Substitutions in a minibinder against SKP1-like protein 1A

The target is SKP1-like protein 1A from Arabidopsis thaliana.

Target sequence: MSAKKIVLKSSDGESFEVEEAVALESQTIAHMVEDDCVDNGVPLPNVTSKILAKVIEYCKRHVEAAASKAEAVEGAATSDDDLKAWDADFMKIDQATLFELILAANYLNIKNLLDLTCQTVADMIKGKTPEEIRTTFNIKNDFTPEEEEEVRRENQWAFE

Starting binder sequence: SKKEKFKALIKIAKIILNKVEEEMLEDAEDDDDDDGGEDIRKELKEIYDVLLEFFFQFLKRLAQ

Folding the sequences together gives this model.
């Protein structure tokens, strides 16, 4: 019996056929599959093909790692260090890709990917002054005082 | 939507800040009362403001 495949459709129209187990790493996609709304593939309007390819790569590796661990006999060498090394290598991406990947992980509700990407940003911030962080992220301070106040007002609910 | 993306970025900023805080407390070594606690909270607030600056600019770039 062949494994079930799910078609994922990126926001820019590219289709990706993946094993169901890989697609189900996303709770958002899992919910769509459960609702049987996938006749023409699962549309992902907030994820470009570039970013979706990275998400699929992550999910495939982690599904593969989980399957290997389940088959391991007692006394087998742990694969957790190998997966950690893979994750570290996976995070060797540019900043724009990293932040888009964070948004995708949040949208797709992939908790371990969200945690990995947020930890990566925290590591980039660690031990830096605010000015060093601004340099790291290439932040231009081009907000007017009025724009800053508007942003703070619009987001007071988030600071509670 | 733009509002939903902004909410997500605020959530993400808080997650990142919590991880930075954990690192700062570990680096303080043996400091369970963190006698520089006001300084750490002040530094975290400054970091949070910088993250928000970045996220607002990131969203402006996406809207273009």

Every binding outcome here rests on a predicted structure, so structures and outcomes alike are computed rather than measured.

Problem: What's the likely effect of the substitution E53Q in the binder's second helix?

Solution: Likely no real change in predicted binding. Binder E53 forms a salt bridge with target R134, and glutamine, similar in length but neutral, makes a hydrogen bond there instead. The charge seems dispensable. The starting design remains the incumbent, the best design so far and the basis of the next variant.

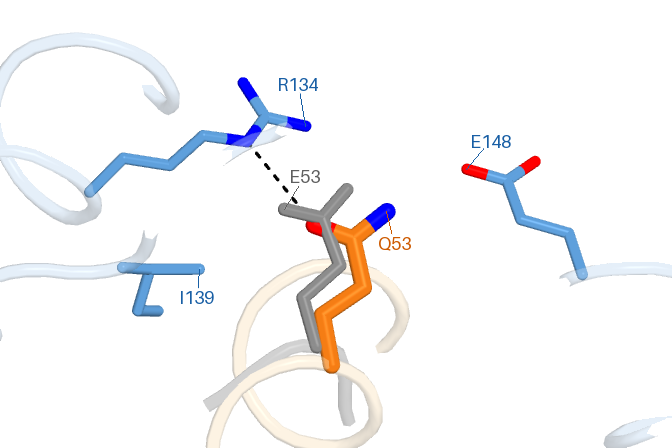
E53Q near target R134, I139 and E148, with the old side chain gray, the new one orange and target residues blue. Only one of the repeated predictions is pictured each time, with dashes for its possible hydrogen bonds; some don't hold up in repeat predictions, and the text doesn't count them.

Problem: How does the variant with I10F and F54W stack up against the incumbent on binding?

Solution: Roughly level in the prediction, so neither is kept. In the first helix, I10 only grazes the target, whereas F10 rests against target A158 and F159. In the second, W54 keeps phenylalanine's contacts with target F99, F137 and I139 and also reaches V121. Losses elsewhere, including binder I15 against target L114, may offset these additions.

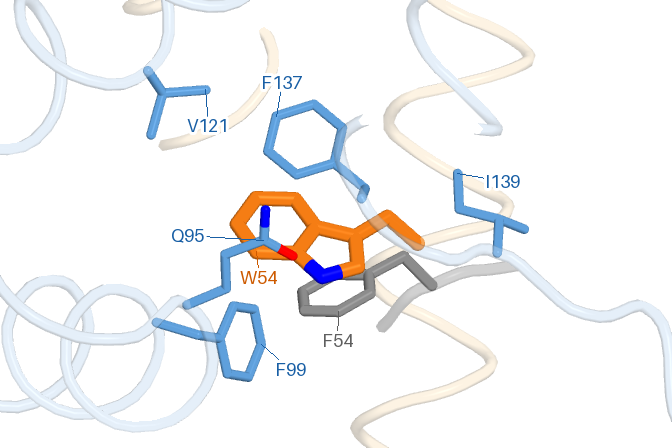
F54W among target F99, V121, F137 and I139.

Problem: Should I expect K5M with L62M to boost binding?

Solution: No, expect no change, and the incumbent stays. Binder K5 and L62, near opposite ends of the chain, both brush target L103. M5 settles against that leucine, as suits a nonpolar side chain, but M62 finds no lasting partner.

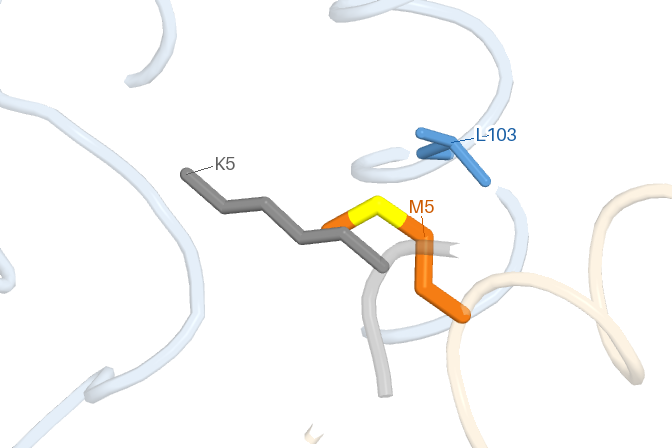
K5M beside target L103.

Problem: What's the likely effect of D49Y in the second helix?

Solution: Likely no real change in modelled binding, so it is dropped. D49 has only a glancing contact with target R152, while the tyrosine ring lies against target F159. This aromatic pairing brings no net benefit, perhaps because binder I47 also loses target I125.

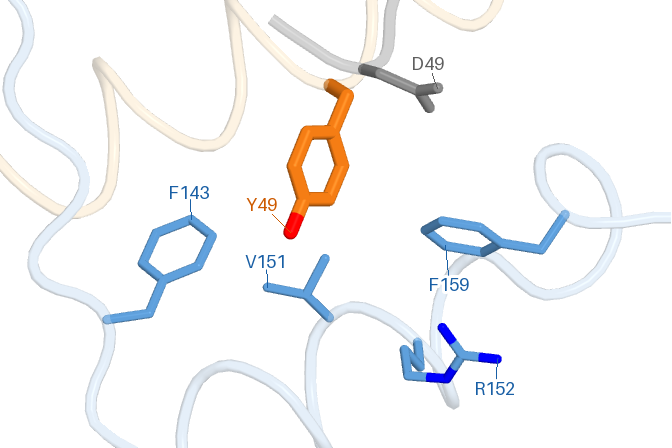
D49Y with target F143, V151, R152 and F159.

Problem: How does the variant with F6L, I12F and K60Y compare with the incumbent?

Solution: Behind it on predicted binding, and it is discarded. L6 keeps target N155 and adds W157. F12, in the first helix, keeps target I102 and L103 and adds N106 and L114. Y60 lies against target F143 and hydrogen-bonds to E147, where lysine hardly engages. These richer contacts do not explain the decline, and no single substitution can be blamed.

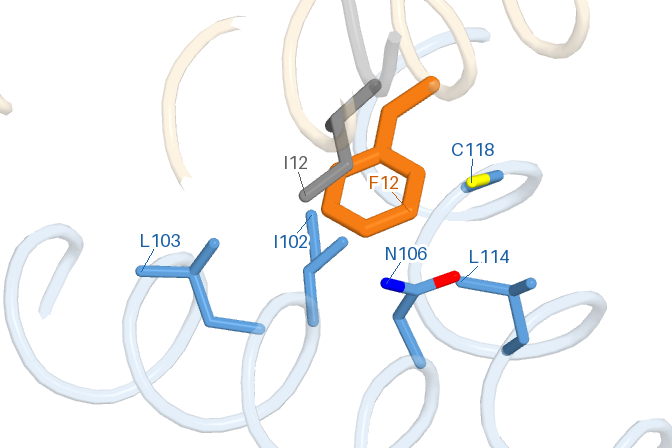
I12F among target I102, L103, N106 and L114.

Problem: Should I expect L62M alone to boost binding?

Solution: No, expect no change. Methionine skims target L103 just as leucine does, so in this setting the end of the second helix seems indifferent to the exchange. The incumbent stands.

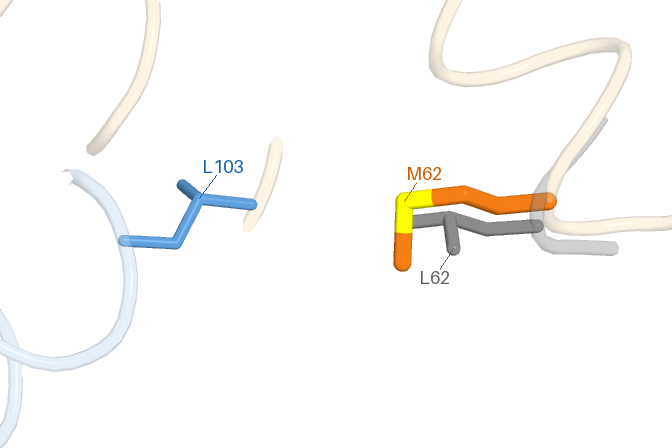
L62M near target L103.

Problem: What's the likely effect of combining L9I, K14F and L62V?

Solution: Likely no real change in predicted binding, and none is retained. Binder L9 rests on target L103, while K14 and L62 only graze target A158 and L103, respectively. None of the replacements holds a steady contact, so the new aromatic ring has no evident job at the interface.

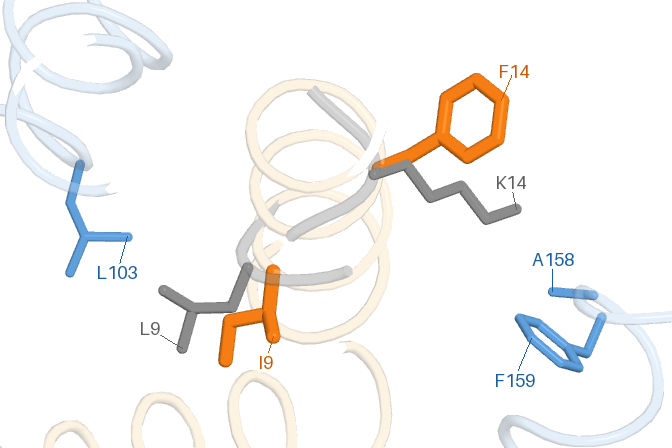
L9I and K14F with target L103, A158 and F159.

Problem: How does the variant with K19Y, Y48K and V50Y stack up against the incumbent?

Solution: Far behind it on predicted binding, so it is rejected. In the incumbent, K19 forms a salt bridge with target D115 and lies along C118 and Q119. Binder Y48 meets target F159, and binder V50 nestles against target P130, I133 and R134. The variant cannot be placed reliably on the target, so its contacts are unknown. Losing the charge pair and crowding position 50 are plausible causes, but neither is isolated.

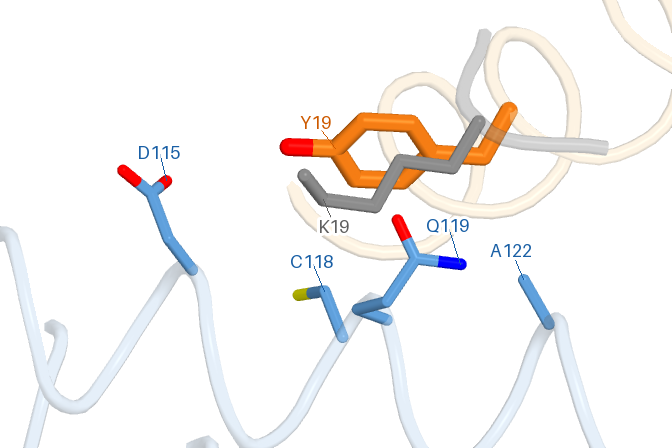
K19Y with target D115, C118, Q119 and A122.

Problem: Should I expect F54W, F58M and L62M together to boost binding?

Solution: Yes, a boost is predicted, and this variant becomes the incumbent. The positions line one face of the second helix. W54 adds target V121 to F99, F137 and I139. M58 keeps target F99 but trades E100 and L103 for A96, and binder M62 lies against target F99 and E100, where leucine only brushes L103. Since L62M alone and F54W with I10F change little, the gain may come from F58M or from the combination, with flexible methionines fitting around target F99.

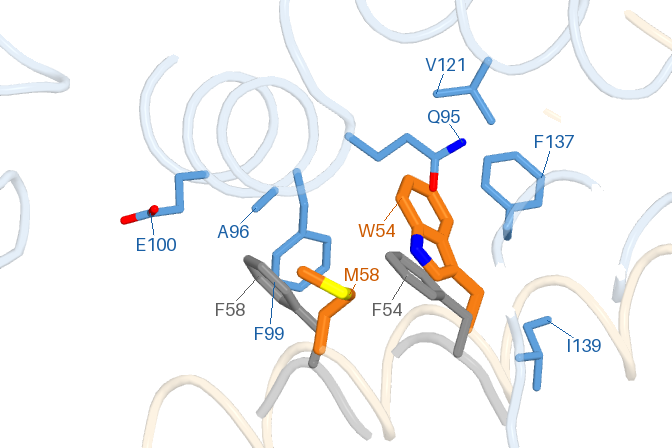
F54W and F58M among target A96, F99, E100, V121, F137 and I139.

Problem: What's the likely effect of L59F in the second helix?

Solution: Likely no real change in computed binding, so L59 stays. Either side chain leans on target F99. Elsewhere, binder R61 gains a salt bridge with target D142 while binder F56 loses target F143 and V151, possibly an even trade.

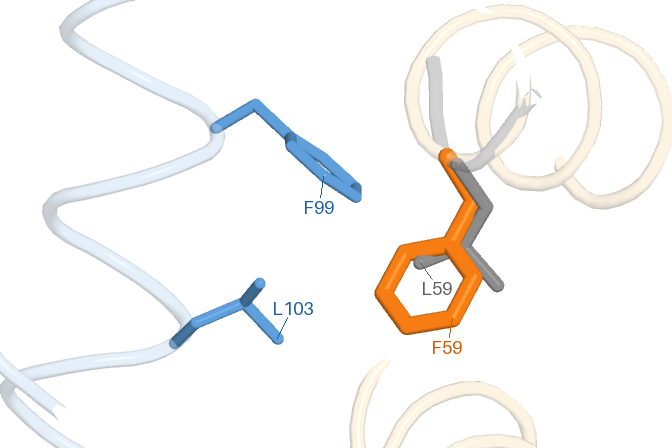
L59F near target F99 and L103, with the old binder laid onto the new pose.

Problem: How does the F6Y variant compare with the incumbent on binding?

Solution: Roughly level in the prediction, and it is not kept. F6, early in the first helix, touches target E154, whereas tyrosine has no stable partner. That contact appears to contribute little.

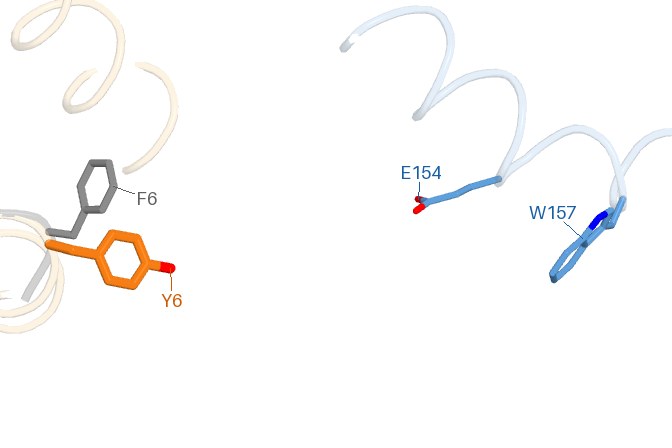
F6Y near target E154 and W157.

Problem: Should I expect F6S with W54Y to boost binding?

Solution: No, expect no change, and the incumbent holds. The small S6 gives up target E154 and just grazes N155. Binder Y54 retains target F137 and I139 but loses F99 and V121. A smaller aromatic ring thus seems tolerated at position 54, at least alongside S6.

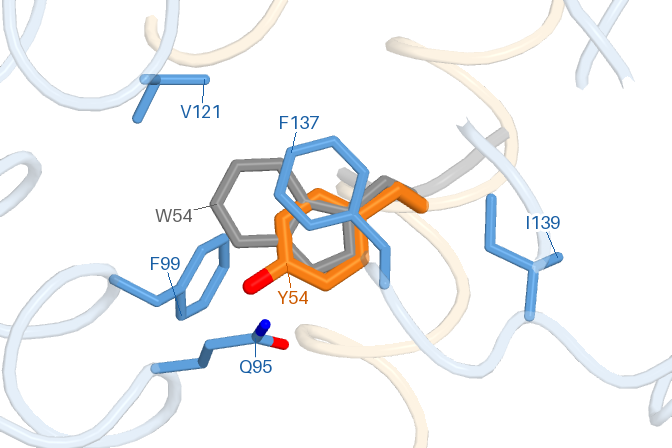
W54Y among target F99, V121, F137 and I139.

Problem: What's the likely effect of V50Y on its own?

Solution: Likely a loss in predicted binding, so V50 stays. Tyrosine keeps valine's contacts with target P130, I133 and R134 and adds a hydrogen bond to R134. Its neighbors on the second helix suffer, however: E53 loses its salt bridge with target R134, W54 loses target I139, and F56 loses target F143. The ring is probably too bulky here, which may also contribute to the earlier large decline with K19Y and Y48K.

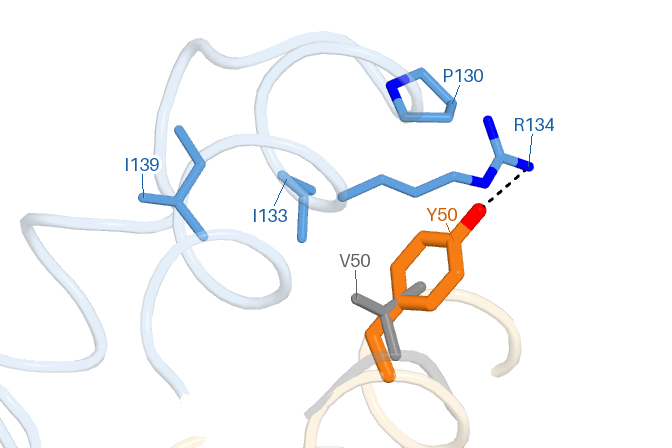
V50Y against target P130, I133, R134 and I139.

Problem: How does E53Q stack up when made in the present incumbent?

Solution: Slightly ahead on predicted binding, and it is carried forward. The salt bridge with target R134 again becomes a hydrogen bond, but now the side chain also moves from target I139 to F143. A neutral amide may sit more comfortably than a charge beside these nonpolar residues. The same substitution makes no difference in the starting design, so its small benefit appears to depend on its neighbors.

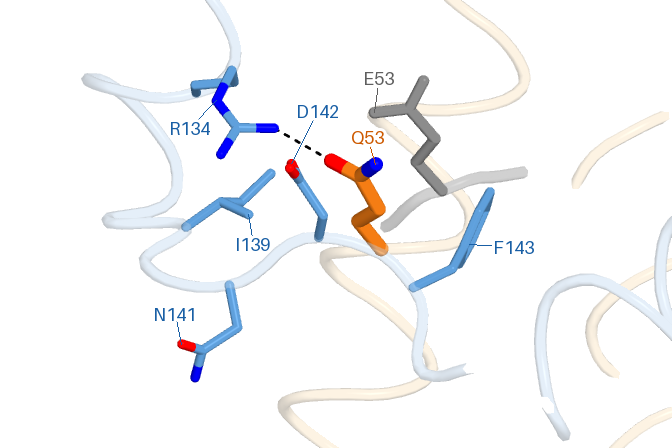
E53Q with target R134, I139 and F143.

Problem: Should I expect I12S with I47W to boost binding?

Solution: No, expect a decline, and both are dropped. Binder I12 sits against target I102 and N106, while serine offers only a hydrogen bond to N106. In the second helix, W47 keeps target I133, adds I125 and hydrogen-bonds to the backbone of K128. The binder also shifts on the target. Lost nonpolar contact at position 12, excess bulk at 47, or both could be responsible.

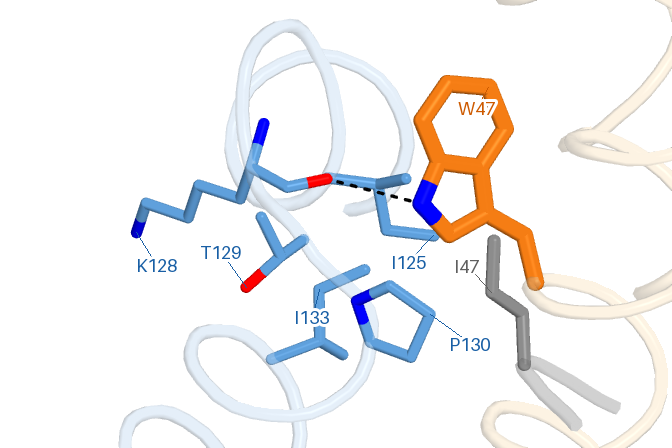
I47W among target I125, K128, P130 and I133.

Problem: What's the likely effect of M58W?

Solution: Likely a loss in modelled binding, so M58 stays. Both side chains meet target A96 and F99, so the local partners do not explain the result. The large, rigid ring may alter how the binder sits, since contacts change on the other helix, where I10 loses target E154 and K19 loses target A122.

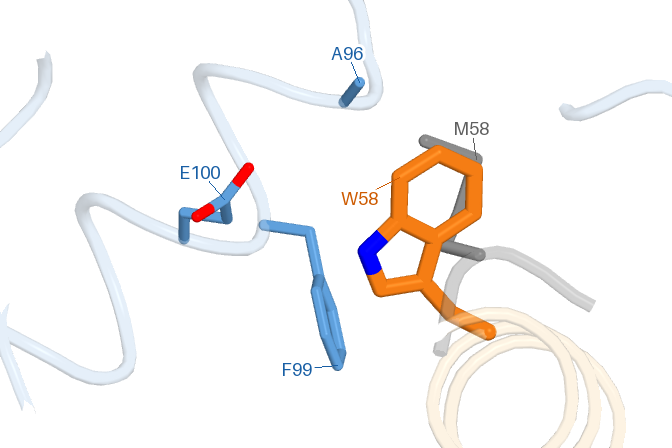
M58W beside target A96, F99 and E100.

Problem: How does I10F alone stack up against the incumbent?

Solution: Slightly ahead on predicted binding, making this the new incumbent. I10 reaches only target E154, while phenylalanine spreads across E150, V151 and E154 on that target helix. Binder K14 also gains a salt bridge with target E154. The ring plausibly helps by covering the valine and the nonpolar stems of the glutamates, a different patch from the one it meets in the earlier variant with F54W.

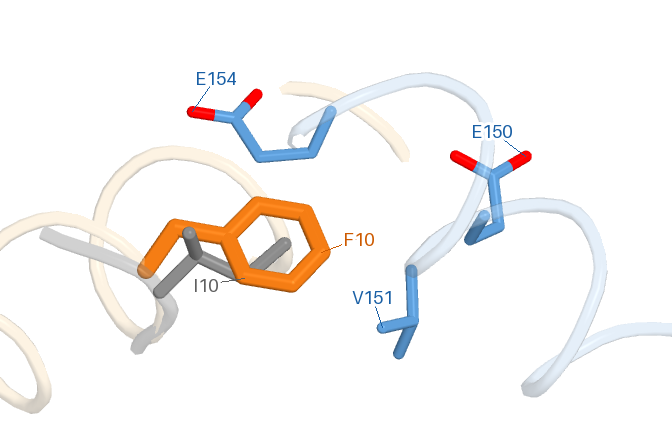
I10F against target E150, V151 and E154.

Problem: Should I expect D49Y with V50L to boost binding?

Solution: No, expect no change, and the pair is set aside. Y49 keeps aspartate's contact with target F143 and adds V151. Binder L50 keeps target P130, I133 and R134 and adds I139. Losses on the first helix, including the salt bridge from K14 to target E154, may cancel these gains.

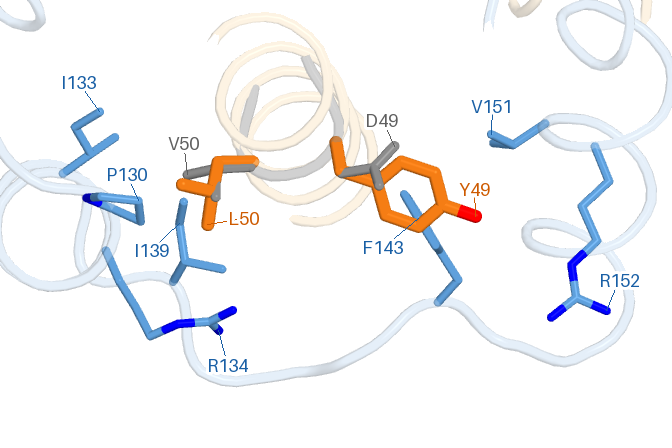
V50L and D49Y with target P130, I133, R134, I139, F143 and V151.

Problem: What's the likely effect of V50L with F55L?

Solution: Likely a slight gain in predicted binding, and both are kept. L50 again extends valine's contacts to target I139, while L55 rests on target F99 just as phenylalanine does. Leucine may fill the space at position 50 without tyrosine's bulk, but neither substitution is tested alone, so the credit belongs to the pair.

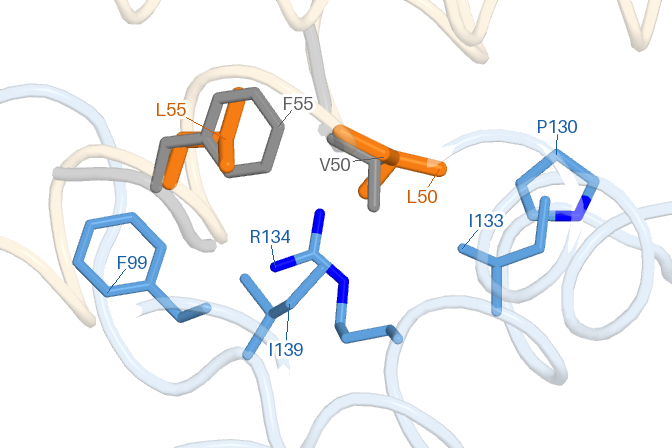
V50L and F55L with target F99, P130, I133, R134 and I139.

This last variant is the best overall, carrying I10F, V50L, E53Q, F54W, F55L, F58M and L62M. It is predicted to bind far better than the starting design, and its interface is modelled with confidence.

Final binder sequence: SKKEKFKALFKIAKIILNKVEEEMLEDAEDDDDDDGGEDIRKELKEIYDLLLQWLFQMLKRMAQ

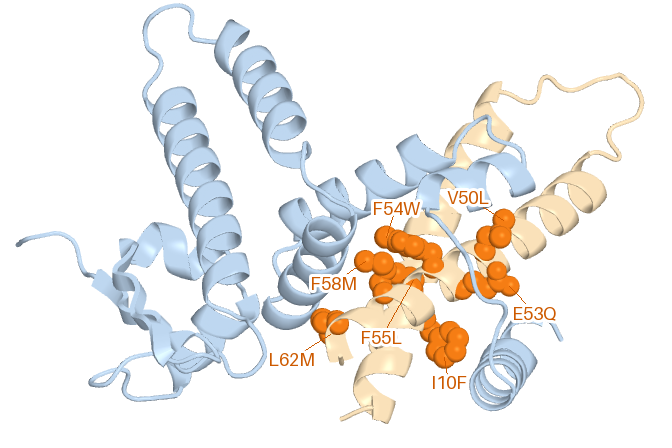
The whole final complex, with the target pale blue, the binder pale orange and side chains that differ from the start as orange spheres.

The predictions favor a largely nonpolar binding face bordered by polar contacts. On the binder's first helix, aliphatic I12, I15, I16 and V20 cover target I102, L114, C118, V121, A122 and I125, and an aromatic ring at position 10 adds a little. Binder K14, K19 and E23 pair with opposite charges at target E154, D115 and K126, although none of these pairs is tested in isolation.

On the second helix, the favored arrangement has medium aliphatic side chains at 47, 50 and 51 along the target stretch from I125 to I139, and an aromatic ring at 54 against target F137 and I139. Leucine at 55 and methionines at 58 and 62 gather around target F99. Neutral Q53 and aromatic F56 meet target F143, while binder Q57 hydrogen-bonds to the target backbone at N138 and K140. Binder positions 6, 49 and 59 appear tolerant of the substitutions tried.

The predictions disfavor tyrosine at 50 and tryptophan at 58. They also suggest caution in resizing I12 or I47 or removing the charge of K19, though that evidence comes only from combined substitutions. Extra contacts from a larger ring often bring no predicted gain, so this target seems best served by side chains that fill the available space while leaving their neighbors' contacts intact.